# Mutating a helical minibinder against a Paraburkholderia peptide synthase

The target was a siderophore-related nonribosomal peptide synthase from Paraburkholderia, possibly just one domain of it. Its site was almost entirely helical, combining hydrophobic side chains with several arginines, histidines and acidic residues.

Target sequence: MNGEVTELRDHAFARAAEANAHKDAESTELSAAIRCEAATRARVAISHQRLLRQRALVHGLAVGGVDQSFARHCLQGLEDSFHALSLIWEMRLHKLDALLDSEAR

Starting binder, 93 residues: MKKKEERKELKRQRKQLRRILHRLKKERDELMEEMEEAFDSYIPDDDDSEGPSEREMFEDMARAWPSDWDDLPRELREALREIKEQMRELEED

In silico complex, binder last:
């Protein structure tokens, strides 16, 4: 009787330990995805602010009759950067959403 | 059907990211050449200039571009690798 009770406790403890380890790993992946999405979102916001500033600069040069060709070339690069960051952010947001849907199950 | 549409979307994203990566690499070289030419032909400020100056624009560019050019191409290559993996996983049932 004593040996059977101890063996049952050992099996229950082992199952509980496995469940906790699995939950911890899943929570870690979710945590990483949350941080990754937030960092990318911040990069997108900064890139957008730079884009708006460059558009204002190009406009000011045009109003002042100053050569704007260099500023426009930089503007195109900032538009490409913002577009690229937005696409990367969308991918990371989709991964986060998928992890949240799996968790909410 | 659902896997087929997801694969098509991944191919679309891959194509867009490759175009942007190629353009960023080309524009970096061109912008560096333009910056070098601007430095070689720099004319000291007109104290009476109104509105944004070429110096102000140049300083804004220097702040924005070097950091973005170093990080973004690496991130784009990482995203392309992620797409390749997702497409491979879709082919495996």
């Amino acid at each position: 009787m004593n040996g059977e009770v101890t063996e049952l406790r050992d099996h229950a403890f082992a199952r509980a330990a496995e469940a906790n380890a699995h939950k911890d790993a899943e929570s870690t992946e979710l945590s990483a995805a949350i941080r990754c999405e937030a960092a990318t979102r911040a990069r997108v916001a900064i890139s957008h602010q730079r884009l708006l500033r460059q558009r204002a600069l190009v406009h000011g040069l045009a109003v002042g009759g100053v050569d704007q060709s260099f500023a426009r070339h930089c503007l195109q690069g900032l538009e490409d950067s913002f577009h690229a960051l937005s696409l990367i952010w969308e991918m990371r947001l989709h991964k986060l959403d998928a992890l949240l849907d799996s968790e909410a199950r | 059907m659902k896997k087929k549409e997801e694969r098509k979307e991944l191919k679309r994203q891959r194509k867009q990211l490759r175009r942007i990566l190629h353009r960023l690499k080309k524009e970096r070289d061109e912008l560096m050449e333009e910056m070098e030419e601007a430095f070689d032909s720099y004319i000291p400020d007109d104290d009476d200039s109104e509105g944004p100056s070429e110096r102000e624009m140049f300083e804004d560019m220097a702040r924005a571009w070097p950091s973005d050019w170093d990080d973004l191409p690496r991130e784009l290559r990482e995203a392309l690798r992620e797409i390749k993996e997702q497409m491979r996983e879709l082919e495996e049932d």

All structures and outcomes here were computed, and none came from an experiment. Each variant was built from and compared with the parent, meaning the top-ranked design at that point. Residues belong to the binder unless marked as the target's.

## 1. Ile20Tyr, Met61Leu

Ile20 rested against target His83 and Ala84, and Met61 against target Cys74. With tyrosine and leucine in their places, the design ranked worse. The model could not place it reliably, so its contacts were unknown. Tyrosine may have been too bulky, or branched leucine less adaptable than methionine.

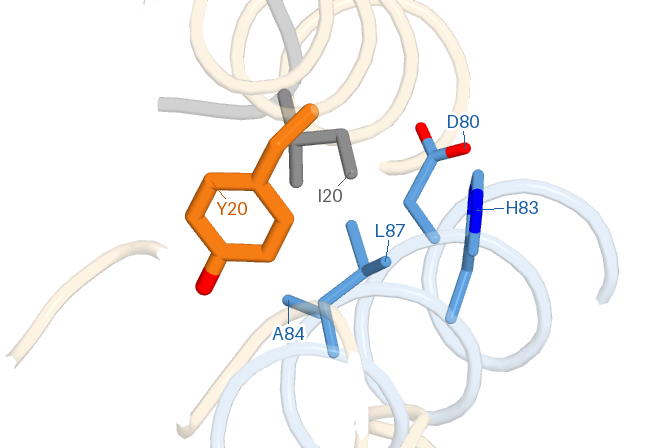
Ile20Tyr overlaid on the parent's pose near target His83 and Ala84, with the old side chain gray, the new one orange and target residues blue. These views use one predicted model apiece and draw its polar contacts as dashes; only those that persist from model to model count as bonds in the text.

## 2. Ile20Tyr, Arg23Lys, Glu75Tyr, Ile83Phe

Ile20Tyr returned with three other mutations. Arg23 and Glu75 had formed salt bridges with target Asp80 and Arg43, respectively, while Ile83 touched target Met91. The variant was predicted to bind worse, and no dependable pose emerged. Lysine kept the positive charge, but tyrosine at 75 could not preserve a salt bridge, one plausible cost among several.

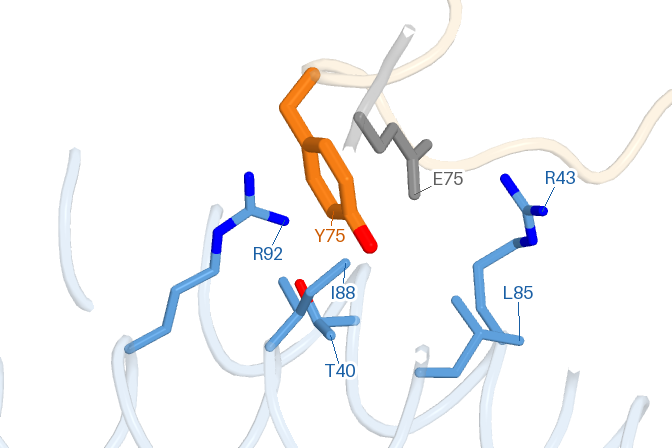
Glu75Tyr superimposed on the parent's pose, near target Arg43, Ile88 and Arg92.

## 3. Glu30Leu, Leu76Arg

Glu30 only grazed target His73, whereas Leu76 sat against target Ala84. Predicted affinity was lower after these mutations, and the binding geometry was uncertain. I suspect the arginine, since burying a charge against a nonpolar surface is usually expensive.

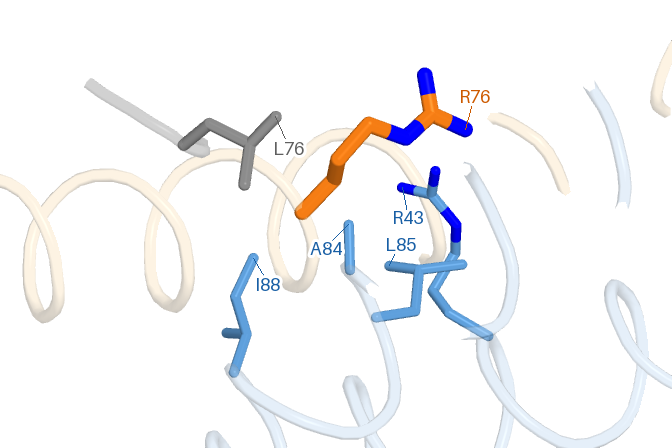
Leu76Arg laid over the parent's pose, beside target Ala84, Leu85 and Ile88.

## 4. Gln16Met, Leu72Tyr, Glu75Gln, Leu76Gln

Gln16 touched target Leu87, and Leu72 nestled among target Ser81, Ala84 and Leu85. Glu75 paired with target Arg43, and Leu76 met target Ala84. By the model, this variant was less likely to bind. Its placement was unresolved, but adding polar groups to a hydrophobic patch while neutralizing a salt bridge could explain the drop.

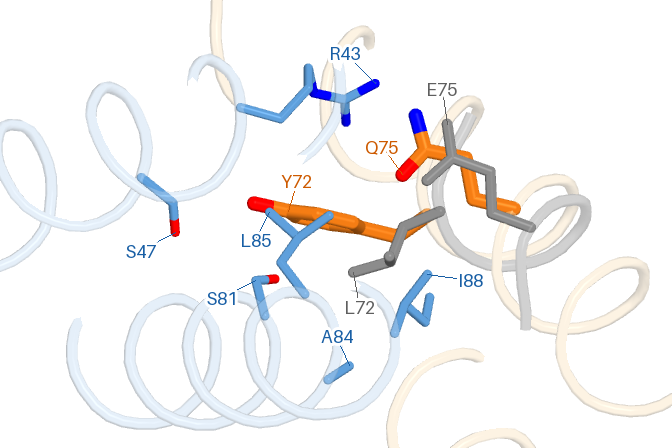
Leu72Tyr and Glu75Gln overlaid on the parent's pose, with target Arg43, Ser81, Ala84 and Leu85.

## 5. Leu31Phe, Met57Phe, Phe58Leu, Glu82Pro

Leu31, Met57 and Phe58 lay against target His73, Leu57 and Phe70, respectively, and Glu82 brushed target Met91. The combination ranked worse and gave no trustworthy pose. Proline may have disrupted the second helix, though the three hydrophobic swaps could also have spoiled the fit.

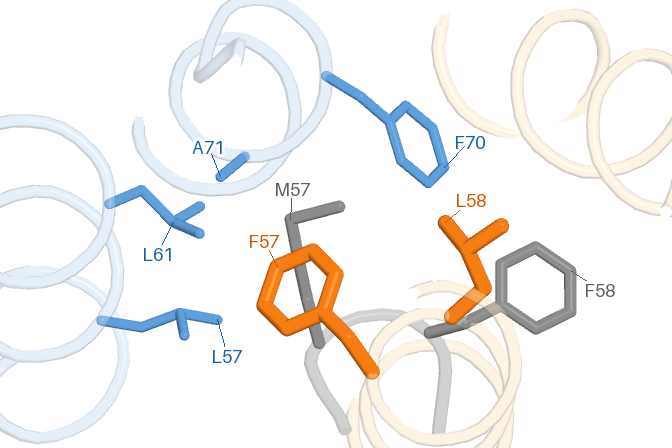
Met57Phe and Phe58Leu superimposed on the parent's pose, near target Leu57, Leu61 and Phe70.

## 6. Glu30Tyr, Met61Ile, Ala64Gln, Leu76Tyr

Glu30 skimmed target His73, while Met61, Ala64 and Leu76 contacted target Cys74, Arg50 and Ala84, respectively. These mutations were predicted to destabilize the complex. The new contacts could not be established, but three side chains grew, so crowding was a possibility.

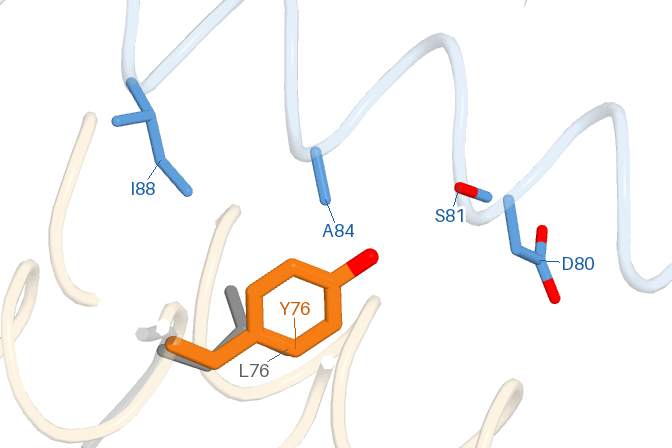
Leu76Tyr beside target Asp80, Ser81, Ala84 and Ile88.

## 7. Arg23His, Met35Leu, Trp65Ser, Leu72Trp

Arg23 paired with target Asp80, and Met35 touched target Phe70. Trp65 covered target Cys74 and Leu78, while Leu72 met target Ser81, Ala84 and Leu85. The model predicted worse binding, without settling on a pose. Serine gave up a large hydrophobic surface, tryptophan probably crowded position 72, and mostly neutral histidine would be a weak partner for aspartate.

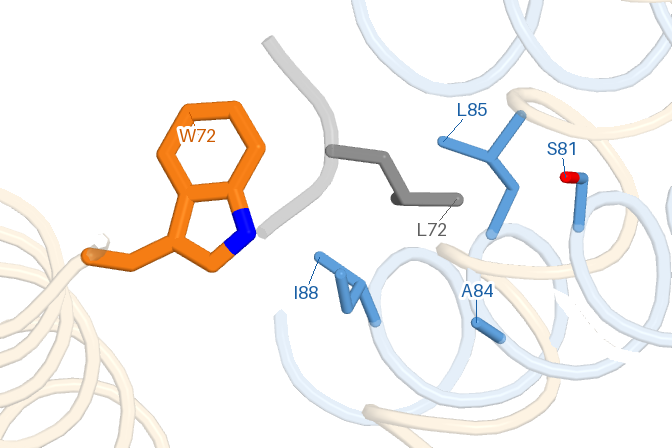
Leu72Trp laid over the parent's pose, among target Ser81, Ala84, Leu85 and Ile88.

## 8. Arg23Met, Glu30Leu, Leu31Thr, Asp71Gln

Arg23 and Asp71 made salt bridges to target Asp80 and Arg43, respectively. Leu31 leaned on target His73, which Glu30 just reached. This set had lower predicted affinity and no reliable placement. Removing two charge pairs at once was a likely cost, and threonine offered less nonpolar surface than leucine.

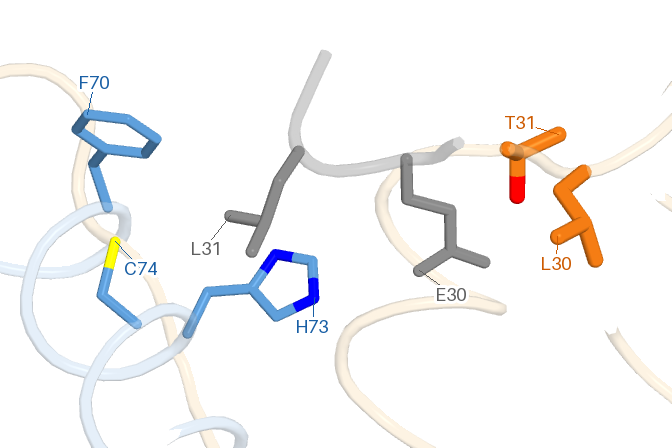
Leu31Thr and Glu30Leu overlaid on the parent's pose, near target Phe70, His73 and Cys74.

## 9. Ala64Met, Leu76Pro

Ala64 lay against target Arg50, and Leu76 against target Ala84. The variant ranked worse, with its pose left in doubt. Proline lacks the backbone hydrogen that a helix needs and may have distorted this stretch, although the larger methionine could have contributed.

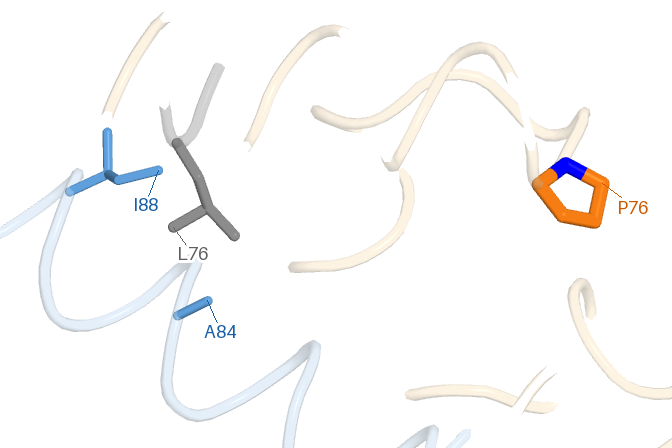
Leu76Pro superimposed on the parent's pose, facing target Ala84 and Ile88.

## 10. Met35Phe, Leu72His

Met35 contacted target Phe70, and Leu72 contacted target Ser81, Ala84 and Leu85. The pair made binding less likely, by the model, and no convincing complex emerged. Tyrosine, tryptophan and histidine at 72 had now all appeared in lower-ranked variants. That suggested a poor fit for rings, though none was tested alone.

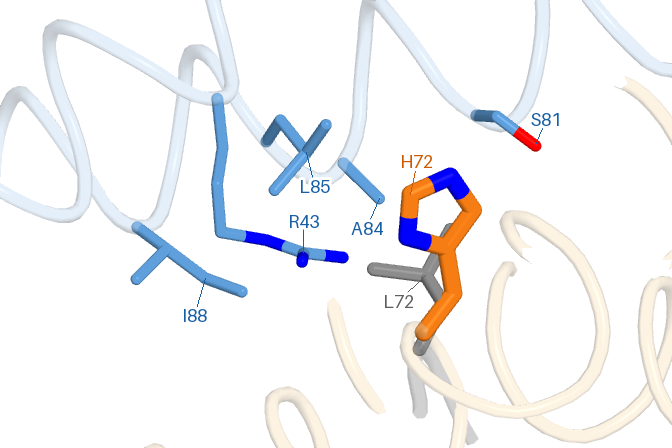
Leu72His near target Arg43, Ser81, Ala84 and Leu85.

## 11. Glu27Gln, Leu31Ile, Ala38Tyr, Met87Leu

Glu27 sat close to target Asp80, a like charge, and Leu31 touched target His73. Neither Ala38 nor Met87 made consistent contact. This variant was predicted to bind better and became the parent, carrying all four mutations forward.

Gln27 lightly touched target His73, Gln76, Gly77 and Asp80. Ile31 reached target Cys74 as well as His73, Tyr38 settled against target Phe70, and Leu87 stayed off the interface. Unchanged Leu24 also gained contact with target Asp80. Relief of charge repulsion and extra hydrophobic contact probably helped, but their shares could not be separated.

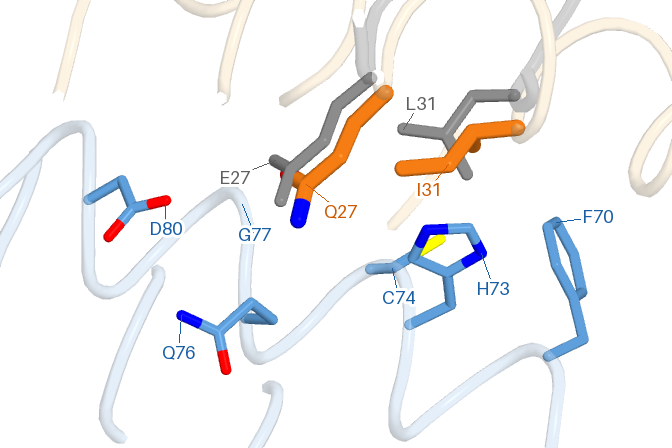
Leu31Ile and Glu27Gln with target His73, Cys74, Gln76, Gly77 and Asp80.

## 12. Glu34Asp, Ala79Leu

Glu34 lay against target Phe70 and hydrogen-bonded to target His73, while Ala79 only brushed target Met91. The result ranked worse than the new parent, and its pose was unreliable. Leucine may have needed more room than position 79 offered, but the shortened acid could not be ruled out.

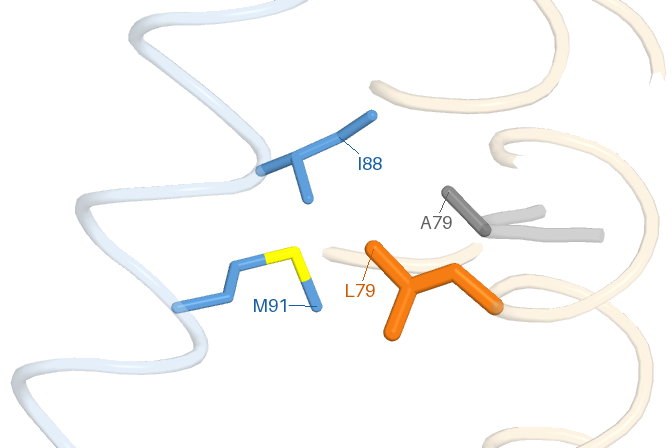
Ala79Leu opposite target Ile88 and Met91.

## 13. Leu17Lys, Arg23Tyr, Arg63Gln, Glu75Gln

Leu17 touched target Leu87, and Arg63 had no regular partner. Arg23 and Glu75 held their salt bridges to target Asp80 and Arg43. Predicted affinity was far lower, and the model found no credible arrangement. Losing both charge pairs while putting lysine at a hydrophobic contact probably compounded the damage.

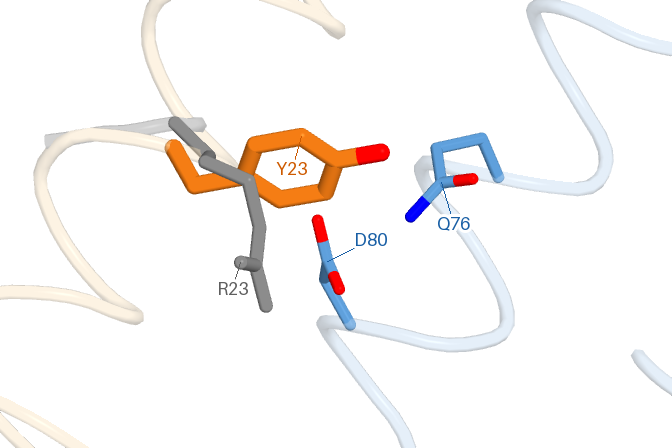
Arg23Tyr laid over the parent's pose, near target Gln76 and Asp80.

## 14. Glu6Arg, Glu34Asp, Met35Gly, Glu82Ser

Glu6 had no lasting contact, and Glu82 grazed target Met91. Glu34 and Met35 both touched target Phe70, with Glu34 also hydrogen-bonding to target His73. By the model, this variant was more likely to bind, and it became the parent.

Arg6 just reached target His94, and Ser82 made no consistent contact. Asp34 stayed against target Phe70 but lacked the hydrogen bond. Gly35 scarcely met that ring, while unchanged Phe39 now lay against it, perhaps using space vacated by methionine. These contacts did not clearly explain the gain, but Glu34Asp was evidently tolerable here, which cast more suspicion on Ala79Leu in variant 12.

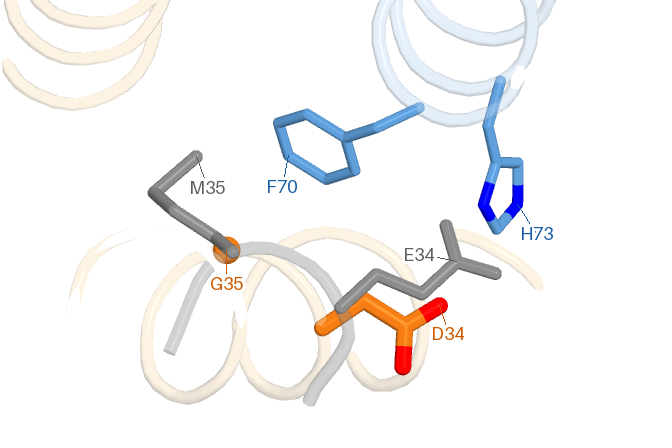
Glu34Asp and Met35Gly beside target Phe70 and His73.

## 15. Ala62Leu, Leu76Ile

Ala62 did not regularly touch the target, and in this parent Leu76 contacted target Ala84 and Ile88. The variant ranked far better, and both mutations were carried forward.

Leu62 remained off the interface, and Ile76 kept only the contact with target Ala84. Elsewhere, Arg6 now lay against target His94 and hydrogen-bonded to it, and Ser67 gained a backbone hydrogen bond to target Arg43. The mutated residues' own contacts did not account for so large a gain. One or both may have adjusted how the binder's helices sat.

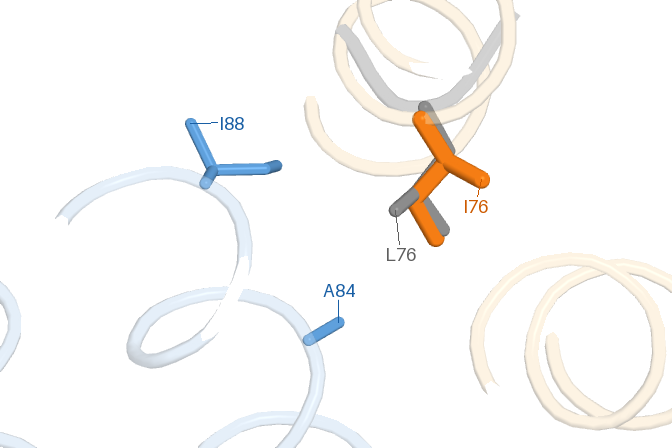
Leu76Ile facing target Ala84 and Ile88.

## 16. Arg6Ala, Gln27Val, Asp34Ser, Tyr38Val

In this parent, Arg6, Gln27 and Asp34 hydrogen-bonded to target His94, Asp80 and His73, respectively. Asp34 and Tyr38 also touched target Phe70. The variant was predicted to bind far worse.

Ala6 lost contact, Val27 rested on target His73, and Ser34 and Val38 still met target Phe70, but the hydrogen bonds were gone, as was Ser67's to target Arg43. Ile31 shifted from target His73 to Phe70, which Phe39 no longer touched. Trp65 gained contact with target Cys74 and Gly77. The new packing apparently could not make up for the lost polar interactions.

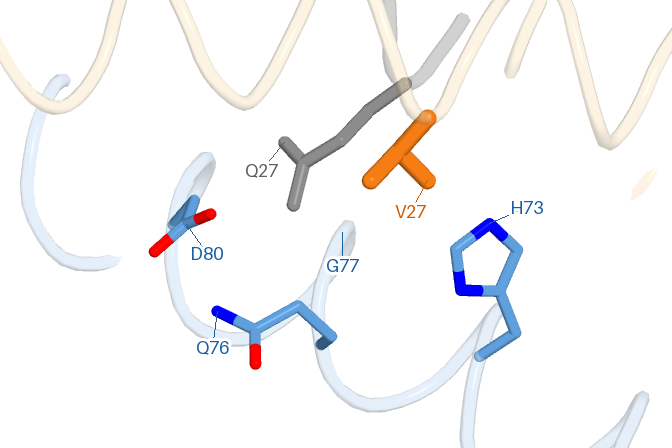
Gln27Val among target His73, Gln76, Gly77 and Asp80.

## 17. Arg6Lys, Asp45Glu, Ser53Phe, Asp68Thr

Arg6 lay against and hydrogen-bonded to target His94, and Asp68 formed salt bridges with target Arg43 and Arg50. The loop residues Asp45 and Ser53 had no consistent partners. These mutations were predicted to destabilize the complex.

Neither Lys6 nor Glu45 held a contact, and Thr68 merely grazed target Ser81. Phe53 reached target Leu57, but Glu54 lost it, while Phe39 and Met61 lost target Phe70 and Leu78, respectively. The missing salt bridges and hydrogen bond probably outweighed the added ring.

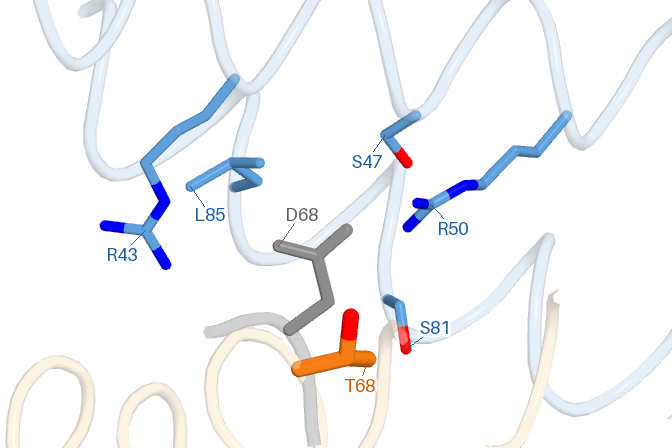
Asp68Thr near target Arg43, Arg50 and Ser81.

## What this target wants from a binder

Variant 15 was the best overall, combining the mutations of variants 11, 14 and 15. It ranked far better than the starting design, and its interface was predicted with confidence.

Final sequence: MKKKERRKELKRQRKQLRRILHRLKKQRDEIMEDGEEYFDSYIPDDDDSEGPSEREMFEDMLRAWPSDWDDLPREIREALRSIKEQLRELEED

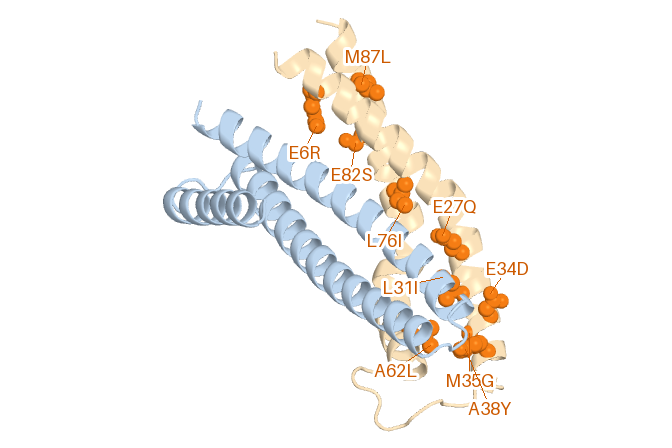
The final complex, with the target pale blue, the binder pale orange and side chains that differ from the start as orange spheres.

Since every variant changed several residues, these preferences were inferences. The predictions favored compact aliphatic side chains around target Ala84, supplied by Leu17, Ile20, Leu72 and Ile76. Ala79 and Ile83 met target Met91, while Ile31, Met61 and Trp69 covered the stretch from target His73 to Leu78. Aromatic rings suited target Phe70, which Tyr38, Phe39 and Phe58 surrounded.

The model also favored matched polar partners. Target Asp80 took positive Arg23 and neutral Gln27. Target Arg43, Arg50 and Arg92 were served by the acids Asp60, Asp68 and Glu75. Arg6 and Asp34 hydrogen-bonded to target His94 and His73, respectively.

The predictions argued against rings at 20 and 72, against charged, polar or aromatic residues at 76, and against prolines in the second helix. They also disfavored an acid at 27 beside target Asp80, and giving up salt bridges or hydrogen bonds for extra hydrophobic contact.